# Mutating an antibody Fv against a YCII-related domain

The target is a YCII-related domain-containing protein from Pseudomonadota.

Target sequence: MSQNSWQEHINHVTAKGVLAKPLYVIFTKPANGLDAVREHLAEHLRYQKDLEARGITFGAGPFANDSETEWSGEGMVIVRAASMQEARALAEADPMHRSGARTFLVRPWLLNEGSYTVTVRYSEPFRTVT

Starting Fv, with heavy chain (HC) and light chain (LC) each numbered sequentially: VH: DVQLQESGPSLVKPSQTLSLTCSVTGDSITNDGWSWIRKFPGNRLEYMGYVNIEGRSRYNPSLKSRISITRDTSKNQYYLDLNSVTTEDTATYYCANFNLYYWGQGTLVTVSA VL: DIVLTQSPATLSVTPGNSVSLSCRASQSIYSDLHWYQQKSHESPRLLIKFANTLASGIPSRFSGSGSGTDFTLSINSVETEDFGMYFCQQSYIALRTFGGGTKLEIK

Here is the predicted structure of the unmutated complex.
Amino acid sequence: MSQNSWQEHINHVTAKGVLAKPLYVIFTKPANGLDAVREHLAEHLRYQKDLEARGITFGAGPFANDSETEWSGEGMVIVRAASMQEARALAEADPMHRSGARTFLVRPWLLNEGSYTVTVRYSEPFRTVT
Amino acid sequence: DVQLQESGPSLVKPSQTLSLTCSVTGDSITNDGWSWIRKFPGNRLEYMGYVNIEGRSRYNPSLKSRISITRDTSKNQYYLDLNSVTTEDTATYYCANFNLYYWGQGTLVTVSA
Amino acid sequence: DIVLTQSPATLSVTPGNSVSLSCRASQSIYSDLHWYQQKSHESPRLLIKFANTLASGIPSRFSGSGSGTDFTLSINSVETEDFGMYFCQQSYIALRTFGGGTKLEIK
């Protein structure tokens, strides 16, 4: 039954003029205590920087708890990938997941709406993105 | 301070199940992952597996489906069950946290008829 | 599966001399390699974490080096309490493995 087809959904929203960018969200959480997470943090950050430099990372960051008073060790990484299989392989290669410090769940996500603005000023030494 | 102590039989007959308990004090077992390690005669160490903070376990493939690691959060204990033992399972068994920073004192289990 | 190969199997040394113990991994494990000491009738004791970081309470005569596949534990001026077994252990993957051990004994 094609009425729930993911590709037909993409085609439909594309025809409406939205971005319709396919992305993958990697949700990640501690698996063997926060000490294990902290012990592997430097390796993880190097891996994430590598993914960003290669143009794979769309965005990444931690979650706060609901009261916004602390970080519980949870986060997400949004990646550009050709498939769930590729996105899952990127998650499995993360030192946090490889070492067992964290577990993950990958979900396909379609980015339809949003915006940002880049300002370039010739007489100032900096640029801004909003 | 986290402290771990192994308990269980010191002698098990071949083909039986070896069952050990690790009692954890000084922290809740829900805050860490927990491992079993054994040392054979001849001083070789083997990592057997662990149970994570959600109670899910992973095992050394060399133990195939003979091993089970479980926990009871109400007793602050976790367990090793090793099925169908042979004399080659004679070893000193240790419990430890996931990072292997805290170890129990070890318990010698001899498998003999 | 990550295999850690330790050499030599046995190392005889006169107290006061310095020694180096080798651990080689079957694949790159970056710096996810730890060193343990085990004396007779004792539990393993962490000496070095992440290749080169001295664990709390460990004497400064112990040091670690290496990355990738080749790792070294060094003991400067061996003391009589240093005799025993030494193991390397990897944390690169969740299912840990240990090296076969090096026995440090008095010459």
């Amino acid at each position: 039954m094609s009425q729930n087809s993911w590709q037909e959904h993409i085609n439909h929203v594309t025809a409406k003029g939205v971005l319709a960018k396919p992305l993958y969200v990697i949700f990640t959480k501690p698996a063997n205590g926060l000490d294990a997470v902290r012990e592997h943090l430097a390796e993880h950050l190097r891996y994430q920087k590598d993914l960003e430099a290669r143009g794979i990372t769309f965005g990444a960051g931690p979650f706060a708890n609901d009261s916004e008073t602390e970080w519980s060790g949870e986060g997400m990484v949004i990646v550009r990938a050709a498939s769930m299989q590729e996105a899952r392989a990127l998650a499995e290669a993360d030192p946090m997941h490889r070492s067992g410090a964290r577990t993950f769940l990958v979900r396909p996500w379609l980015l339809n709406e949003g915006s940002y603005t880049v300002t370039v000023r010739y007489s100032e030494p900096f640029r801004t993105v909003t | 301070d986290v402290q771990l102590q192994e308990s269980g039989p010191s002698l098990v007959k071949p083909s039986q199940t070896l069952s050990l308990t690790c009692s954890v004090t000084g922290d809740s077992i829900t805050n860490d992952g927990w491992s079993w390690i054994r040392k054979f005669p001849g001083n070789r160490l083997e990592y057997m597996g662990y149970v994570n903070i959600e109670g899910r376990s992973r095992y050394n493939p060399s133990l195939k489906s003979r091993i089970s690691i479980t926990r009871d959060t109400s007793k602050n204990q976790y367990y090793l069950d090793l099925n169908s033992v042979t004399t080659e399972d004679t070893a000193t068994y240790y419990c430890a946290n996931f990072n292997l920073y805290y170890w129990g004192q070890g318990t010698l289990v001899t498998v003999s008829a | 599966d990550i295999v850690l190969t330790q050499s030599p199997a046995t190392l005889s040394v006169t107290p006061g001399n310095s020694v180096s113990l080798s651990c080689r991994a079957s694949q790159s494990i970056y710096s996810d390699l730890h060193w343990y000491q085990q004396k007779s009738h004792e539990s393993p004791r962490l000496l070095i974490k992440f290749a080169n970081t001295l664990a709390s309470g460990i004497p400064s005569r112990f040091s670690g080096s290496g990355s990738g596949t080749d790792f070294t534990l060094s003991i400067n001026s061996v003391e009589t309490e240093d005799f025993g077994m030494y193991f390397c252990q990897q944390s690169y993957i969740a299912l840990r493995t240990f090296g076969g051990g090096t026995k440090l004994e008095i010459k």

All structures here are computed rather than measured, so every effect on binding is a prediction.

## Trial 1

HC D32S/F98T makes predicted binding much weaker than in the starting design. HC position 32 only grazes target N32 and G33, with either side chain. The bigger change is in CDR-H3, where HC F98 rests against target N32, A36 and G100. Threonine adds a hydrogen bond to target N32 but no longer packs against the other two. Lost aromatic packing is the likelier cause, though the mutations are not separated here.

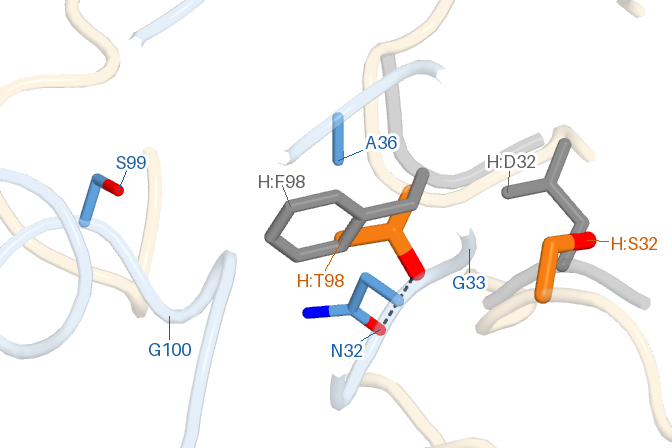
HC F98T and D32S near target N32, A36 and G100, with old side chains gray, new ones orange and target residues blue. Each close-up shows one of several predicted models, with close polar atoms joined by dashes; the text goes by what most predictions agree on, which may be fewer bonds.

## Trial 2

With LC K49G, predicted binding is far weaker. This framework lysine forms a salt bridge with target E39, which glycine cannot replace, and the hydrogen bond from HC Y101 to the same glutamate also disappears. Leaving that carboxylate without these partners is probably costly.

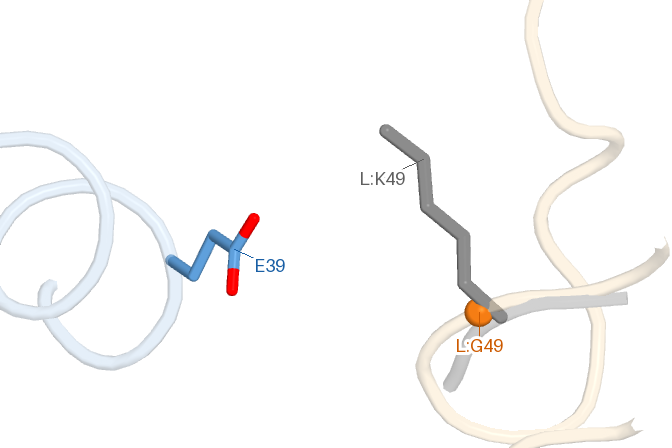
LC K49G beside target E39.

## Trial 3

HC N52V gives much weaker predicted binding. The CDR-H2 asparagine makes only glancing contact with target A31 and N32, yet the valine variant has no reliable pose. The contacts do not explain this; the asparagine may help shape its own loop.

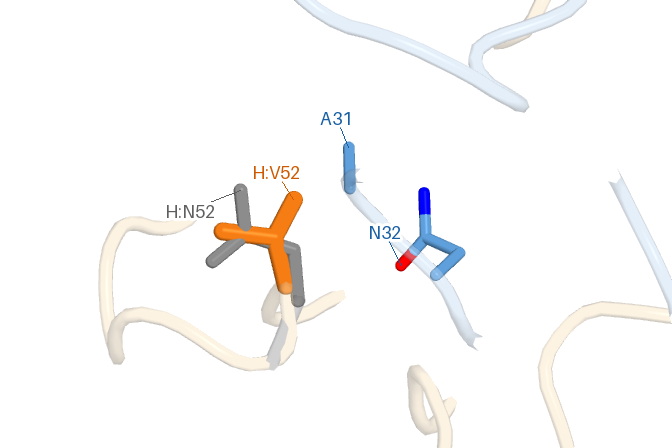
HC N52V near target A31 and N32.

## Trial 4

Predicted binding is also far weaker with HC G33D. The CDR-H1 glycine just brushes target N32, and with aspartate the complex cannot be modeled confidently. There may be no room for a side chain here, or the loop may need glycine's backbone freedom.

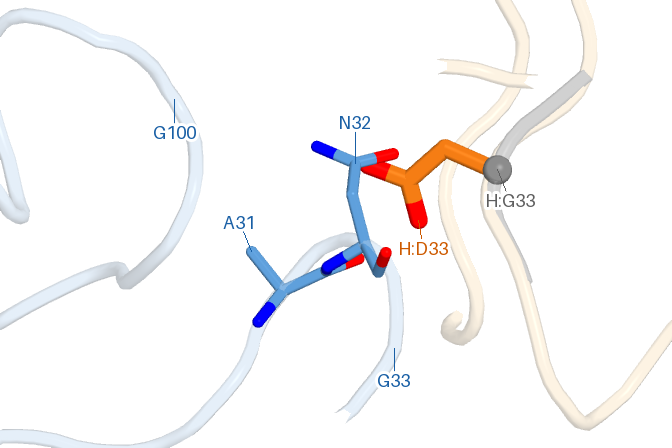
HC G33D, laid onto the earlier design's pose, with target A31, N32, G33 and G100.

## Trial 5

HC D32N/Y101K makes predicted binding stronger and becomes the running best. HC N32 stays at the fringe of target N32 and G33, while HC K101 gives up the tyrosine's hydrogen bond to target E39 and finds no lasting partner. Meanwhile, HC G33 gains a main-chain hydrogen bond with target N32. A better-seated CDR-H1 could be responsible, as could a more positive charge near the acidic target helix, but neither mutation can be credited alone.

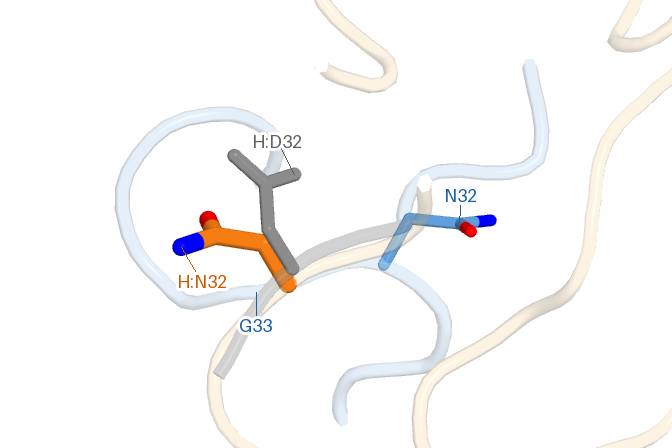
HC D32N next to target N32 and G33.

## Trial 6

Adding HC E54D/N99T and LC D32N/R96K yields stronger predicted binding, and all four carry forward. In CDR-L1, LC D32 pairs with target R98 but sits close to the like charge of target E43. Asparagine gives up that salt bridge and hydrogen-bonds to E43, plausibly turning a repulsion into an attraction.

HC D54 keeps the salt bridge to target K29 on a shorter side chain, and HC T99 extends its packing from target A36 to E39. LC K96 loses the arginine's hydrogen bond to the backbone of target S99. The gain belongs to the set as a whole.

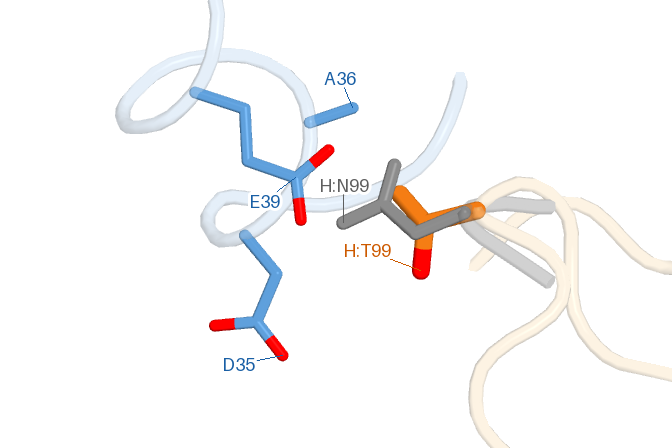
HC N99T against target D35, A36 and E39.

## Trial 7

LC F50K gives stronger predicted binding and joins the running best. The CDR-L2 phenylalanine lies against target E39 and H40. Lysine still packs on E39, but also hydrogen-bonds to its backbone and forms a salt bridge with target E43.

The neighbors adjust: LC H34 and S91 gain hydrogen bonds to target E39, and LC N32 gains one to target H40, while HC T99 stops packing on E39. A flexible cation seems to suit this acidic helix face better than an aromatic ring does.

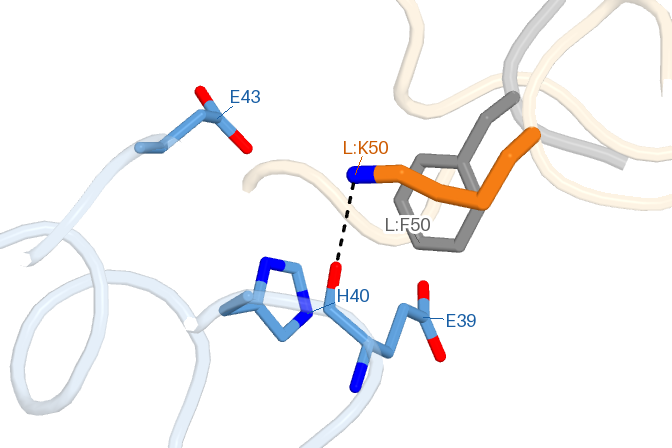
LC F50K with target E39, H40 and E43.

## Trial 8

For LC N32R, predicted binding is weaker than in the running best. Asparagine hydrogen-bonds to target H40 and E43. Arginine instead packs on H40, forms a salt bridge with E43 and reaches the backbone of target E39. However, LC K50 loses its packing and backbone bond to E39, and LC H34 loses its hydrogen bond there. Although HC T99 regains contact with E39, the arginine appears to compete for a site that is already well served.

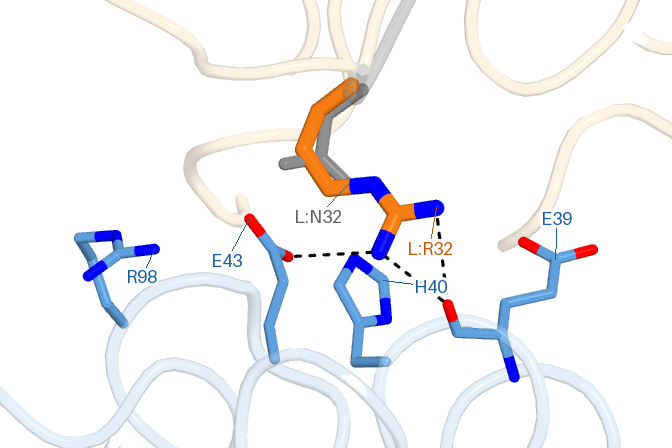
LC N32R among target E39, H40, E43 and R98.

## Trial 9

HC N32P/F98L leaves predicted binding far weaker, and the modeled pose becomes unreliable. Proline could distort CDR-H1 right beside the main-chain bond from HC G33, while leucine removes the ring that covers target N32, A36 and G100. Either could contribute.

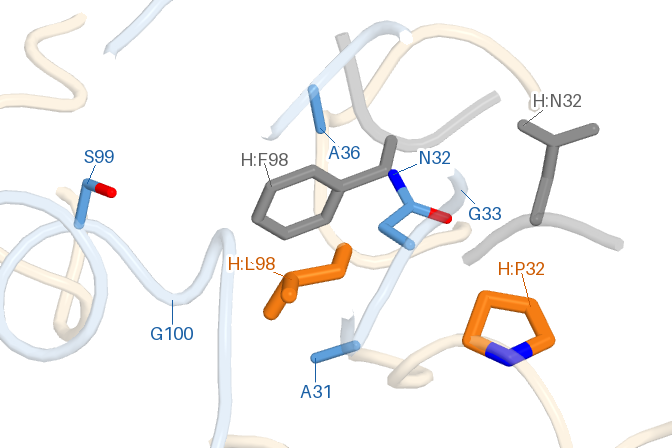
HC F98L and N32P around target N32, G33, A36 and G100.

## Trial 10

Combining HC I53T/F98W with LC N32R/S91G makes predicted binding much weaker. HC T53 keeps the isoleucine's contacts and adds a hydrogen bond to the backbone of target A31. HC W98 spreads beyond the phenylalanine's footprint onto target H40, S99 and A101, and LC R32 again pairs with target E43.

Around target E39, LC K49 and K50 gain salt bridges, but the hydrogen bonds from LC S91 and H34 vanish, along with the packing from LC K50. The new contacts evidently do not compensate, perhaps because the bulkier residues disturb the fit.

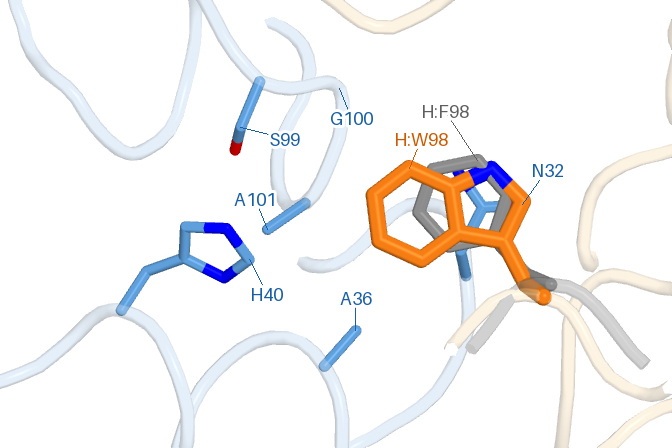
HC F98W with target N32, A36, H40, S99, G100 and A101.

## Trial 11

On its own, HC F98L produces much weaker predicted binding. Leucine still touches target N32 but loses target A36 and G100. HC N52 settles against target A31, while HC G33 loses its main-chain bond to target N32. Hydrophobicity alone is apparently insufficient: the flat ring seems to fill this space and support the neighboring contacts.

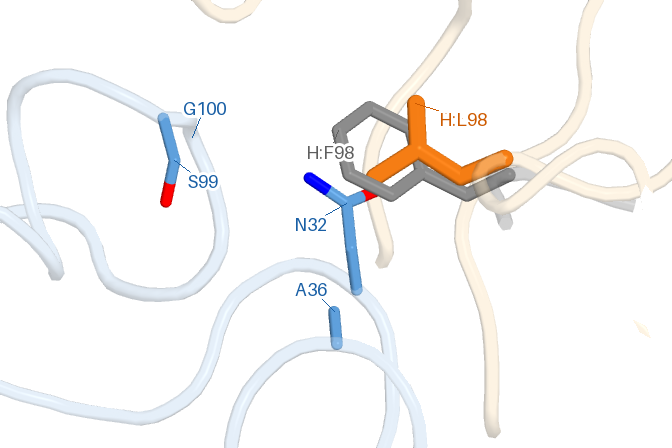
HC F98L near target N32, A36, S99 and G100.

## Trial 12

Predicted binding is far weaker for HC N32P/G33N/D54Y with LC S91T. HC Y54 trades the salt bridge to target K29 for packing on target K29, A31 and T103 and a hydrogen bond to the backbone of target P30. HC P32 loses touch with the target, and HC N33 packs on target N32 where glycine made a main-chain bond.

LC T91 preserves the hydrogen bond to target E39, but HC I53 lets go of target N32 and LC A94 loses its backbone bond to target S99. The result fits a need for glycine at HC position 33, without isolating it.

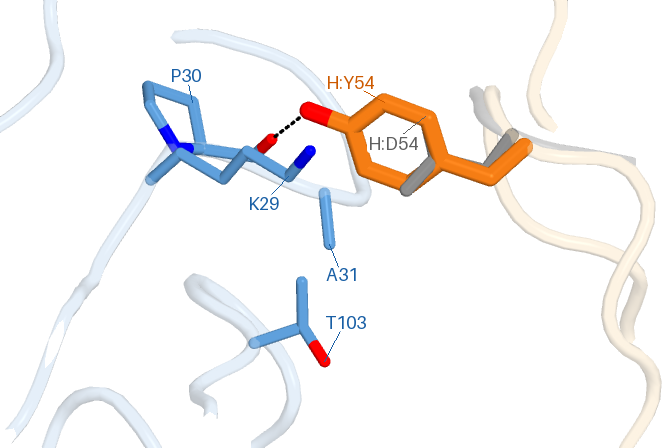
HC D54Y against target K29, P30, A31 and T103.

## Trial 13

LC I93V leaves predicted binding essentially unchanged and is not kept. Both side chains merely skim target R98 and S99, so trimming a methyl group here probably removes little of use.

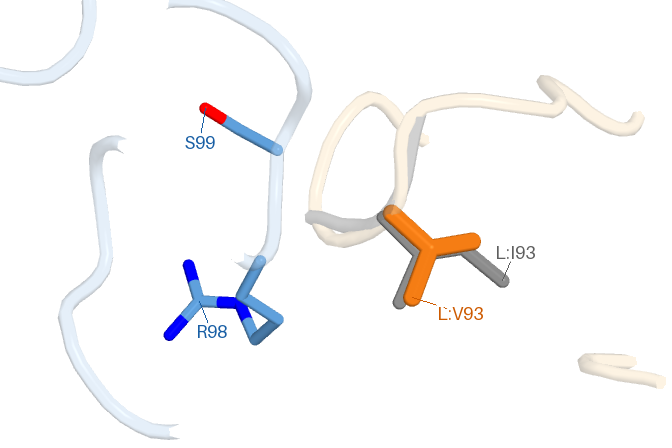
LC I93V beside target R98 and S99.

## Trial 14

With HC I53L/F98Y/T99S and LC Y92W, predicted binding is weaker. HC L53 retains the main-chain bond to target A31 and extends its packing to target P30. HC Y98 gains a hydrogen bond to the backbone of target S99 but stops packing on target G100. HC S99, lacking threonine's methyl group, only grazes target D35 and A36. LC W92 still lies against target R98 but loses the backbone hydrogen bond. These conservative changes may add up to a looser fit.

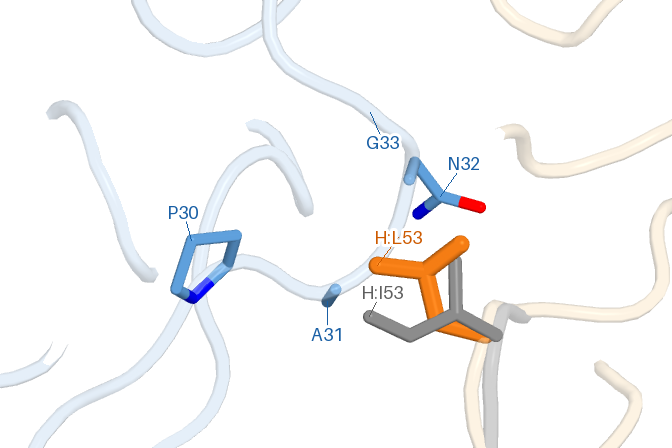
HC I53L along target P30, A31, N32 and G33.

## Trial 15

HC V51Y/N52L/F98S with LC A94N results in much weaker predicted binding. HC Y51 has no persistent target contact, while HC L52 now packs on target A31 and N32. HC S98 hydrogen-bonds to the backbone of target N32 but abandons target A36 and G100. LC N94 reaches target N32 and G100, yet loses the main-chain bond to target R98.

HC Y50 also comes off target N32, and the salt bridge between HC D54 and target K29 breaks. Losing the ring and disturbing CDR-H2 are both plausible causes.

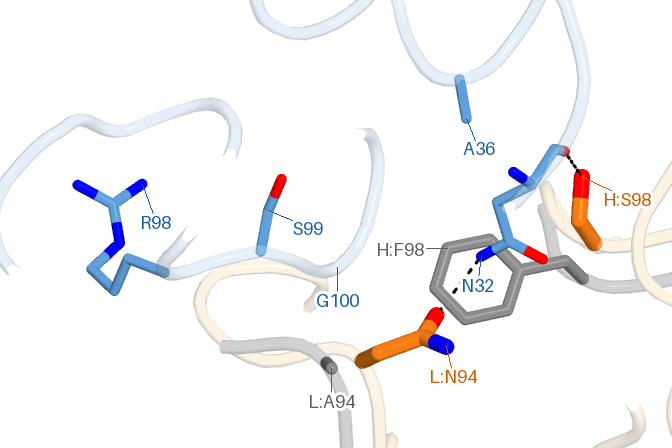
LC A94N and HC F98S with target N32, A36, R98, S99 and G100.

## The overall best design

The design from trial 7 is the overall best, carrying HC D32N/E54D/N99T/Y101K and LC D32N/F50K/R96K. Its interface is modeled with confidence, and its predicted binding is much stronger than at the start.

Final sequence: VH: DVQLQESGPSLVKPSQTLSLTCSVTGDSITNNGWSWIRKFPGNRLEYMGYVNIDGRSRYNPSLKSRISITRDTSKNQYYLDLNSVTTEDTATYYCANFTLKYWGQGTLVTVSA VL: DIVLTQSPATLSVTPGNSVSLSCRASQSIYSNLHWYQQKSHESPRLLIKKANTLASGIPSRFSGSGSGTDFTLSINSVETEDFGMYFCQQSYIALKTFGGGTKLEIK

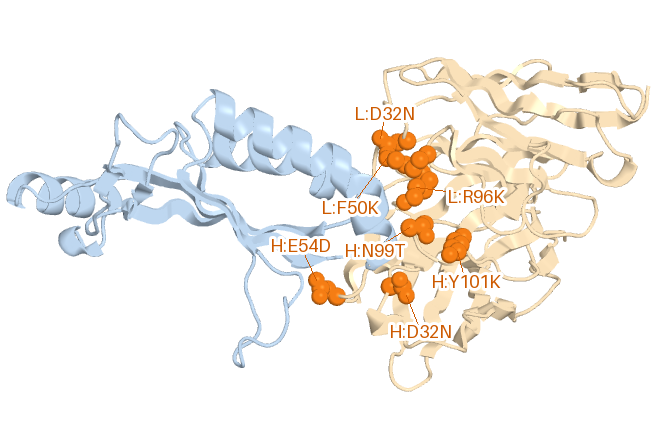
The whole final complex, with the target pale blue, the binder pale orange and the side chains that differ from the start as orange spheres.

## What this target wants

Around target A31 and N32, the predictions favor a close fit built on main-chain hydrogen bonds from HC G33 and I53, with packing from HC Y50. They most clearly favor phenylalanine at HC 98, spanning target N32, A36 and G100. Every variant replacing it has weaker predicted binding, although only leucine is tested alone. Alongside, the best design places threonine at HC 99 against target D35 and A36, and an acid at HC 54 opposite target K29.

On the helix bearing target E39, H40 and E43, the predictions favor lysine at LC 50 amid neutral hydrogen-bonding side chains: LC N32, H34 and S91. LC K49 is worth retaining, though its original salt bridge is absent from the final model. LC Y92 and A94 hold target R98 and S99 largely through backbone bonds, while LC 93 tolerates valine.

The predictions argue against a side chain at HC 33, a hydrophobic replacement for HC N52, and arginine at LC 32. More tentatively, they disfavor proline at HC 32 and an acid near target E43. A new contact appears to help only when it leaves the surrounding fit intact.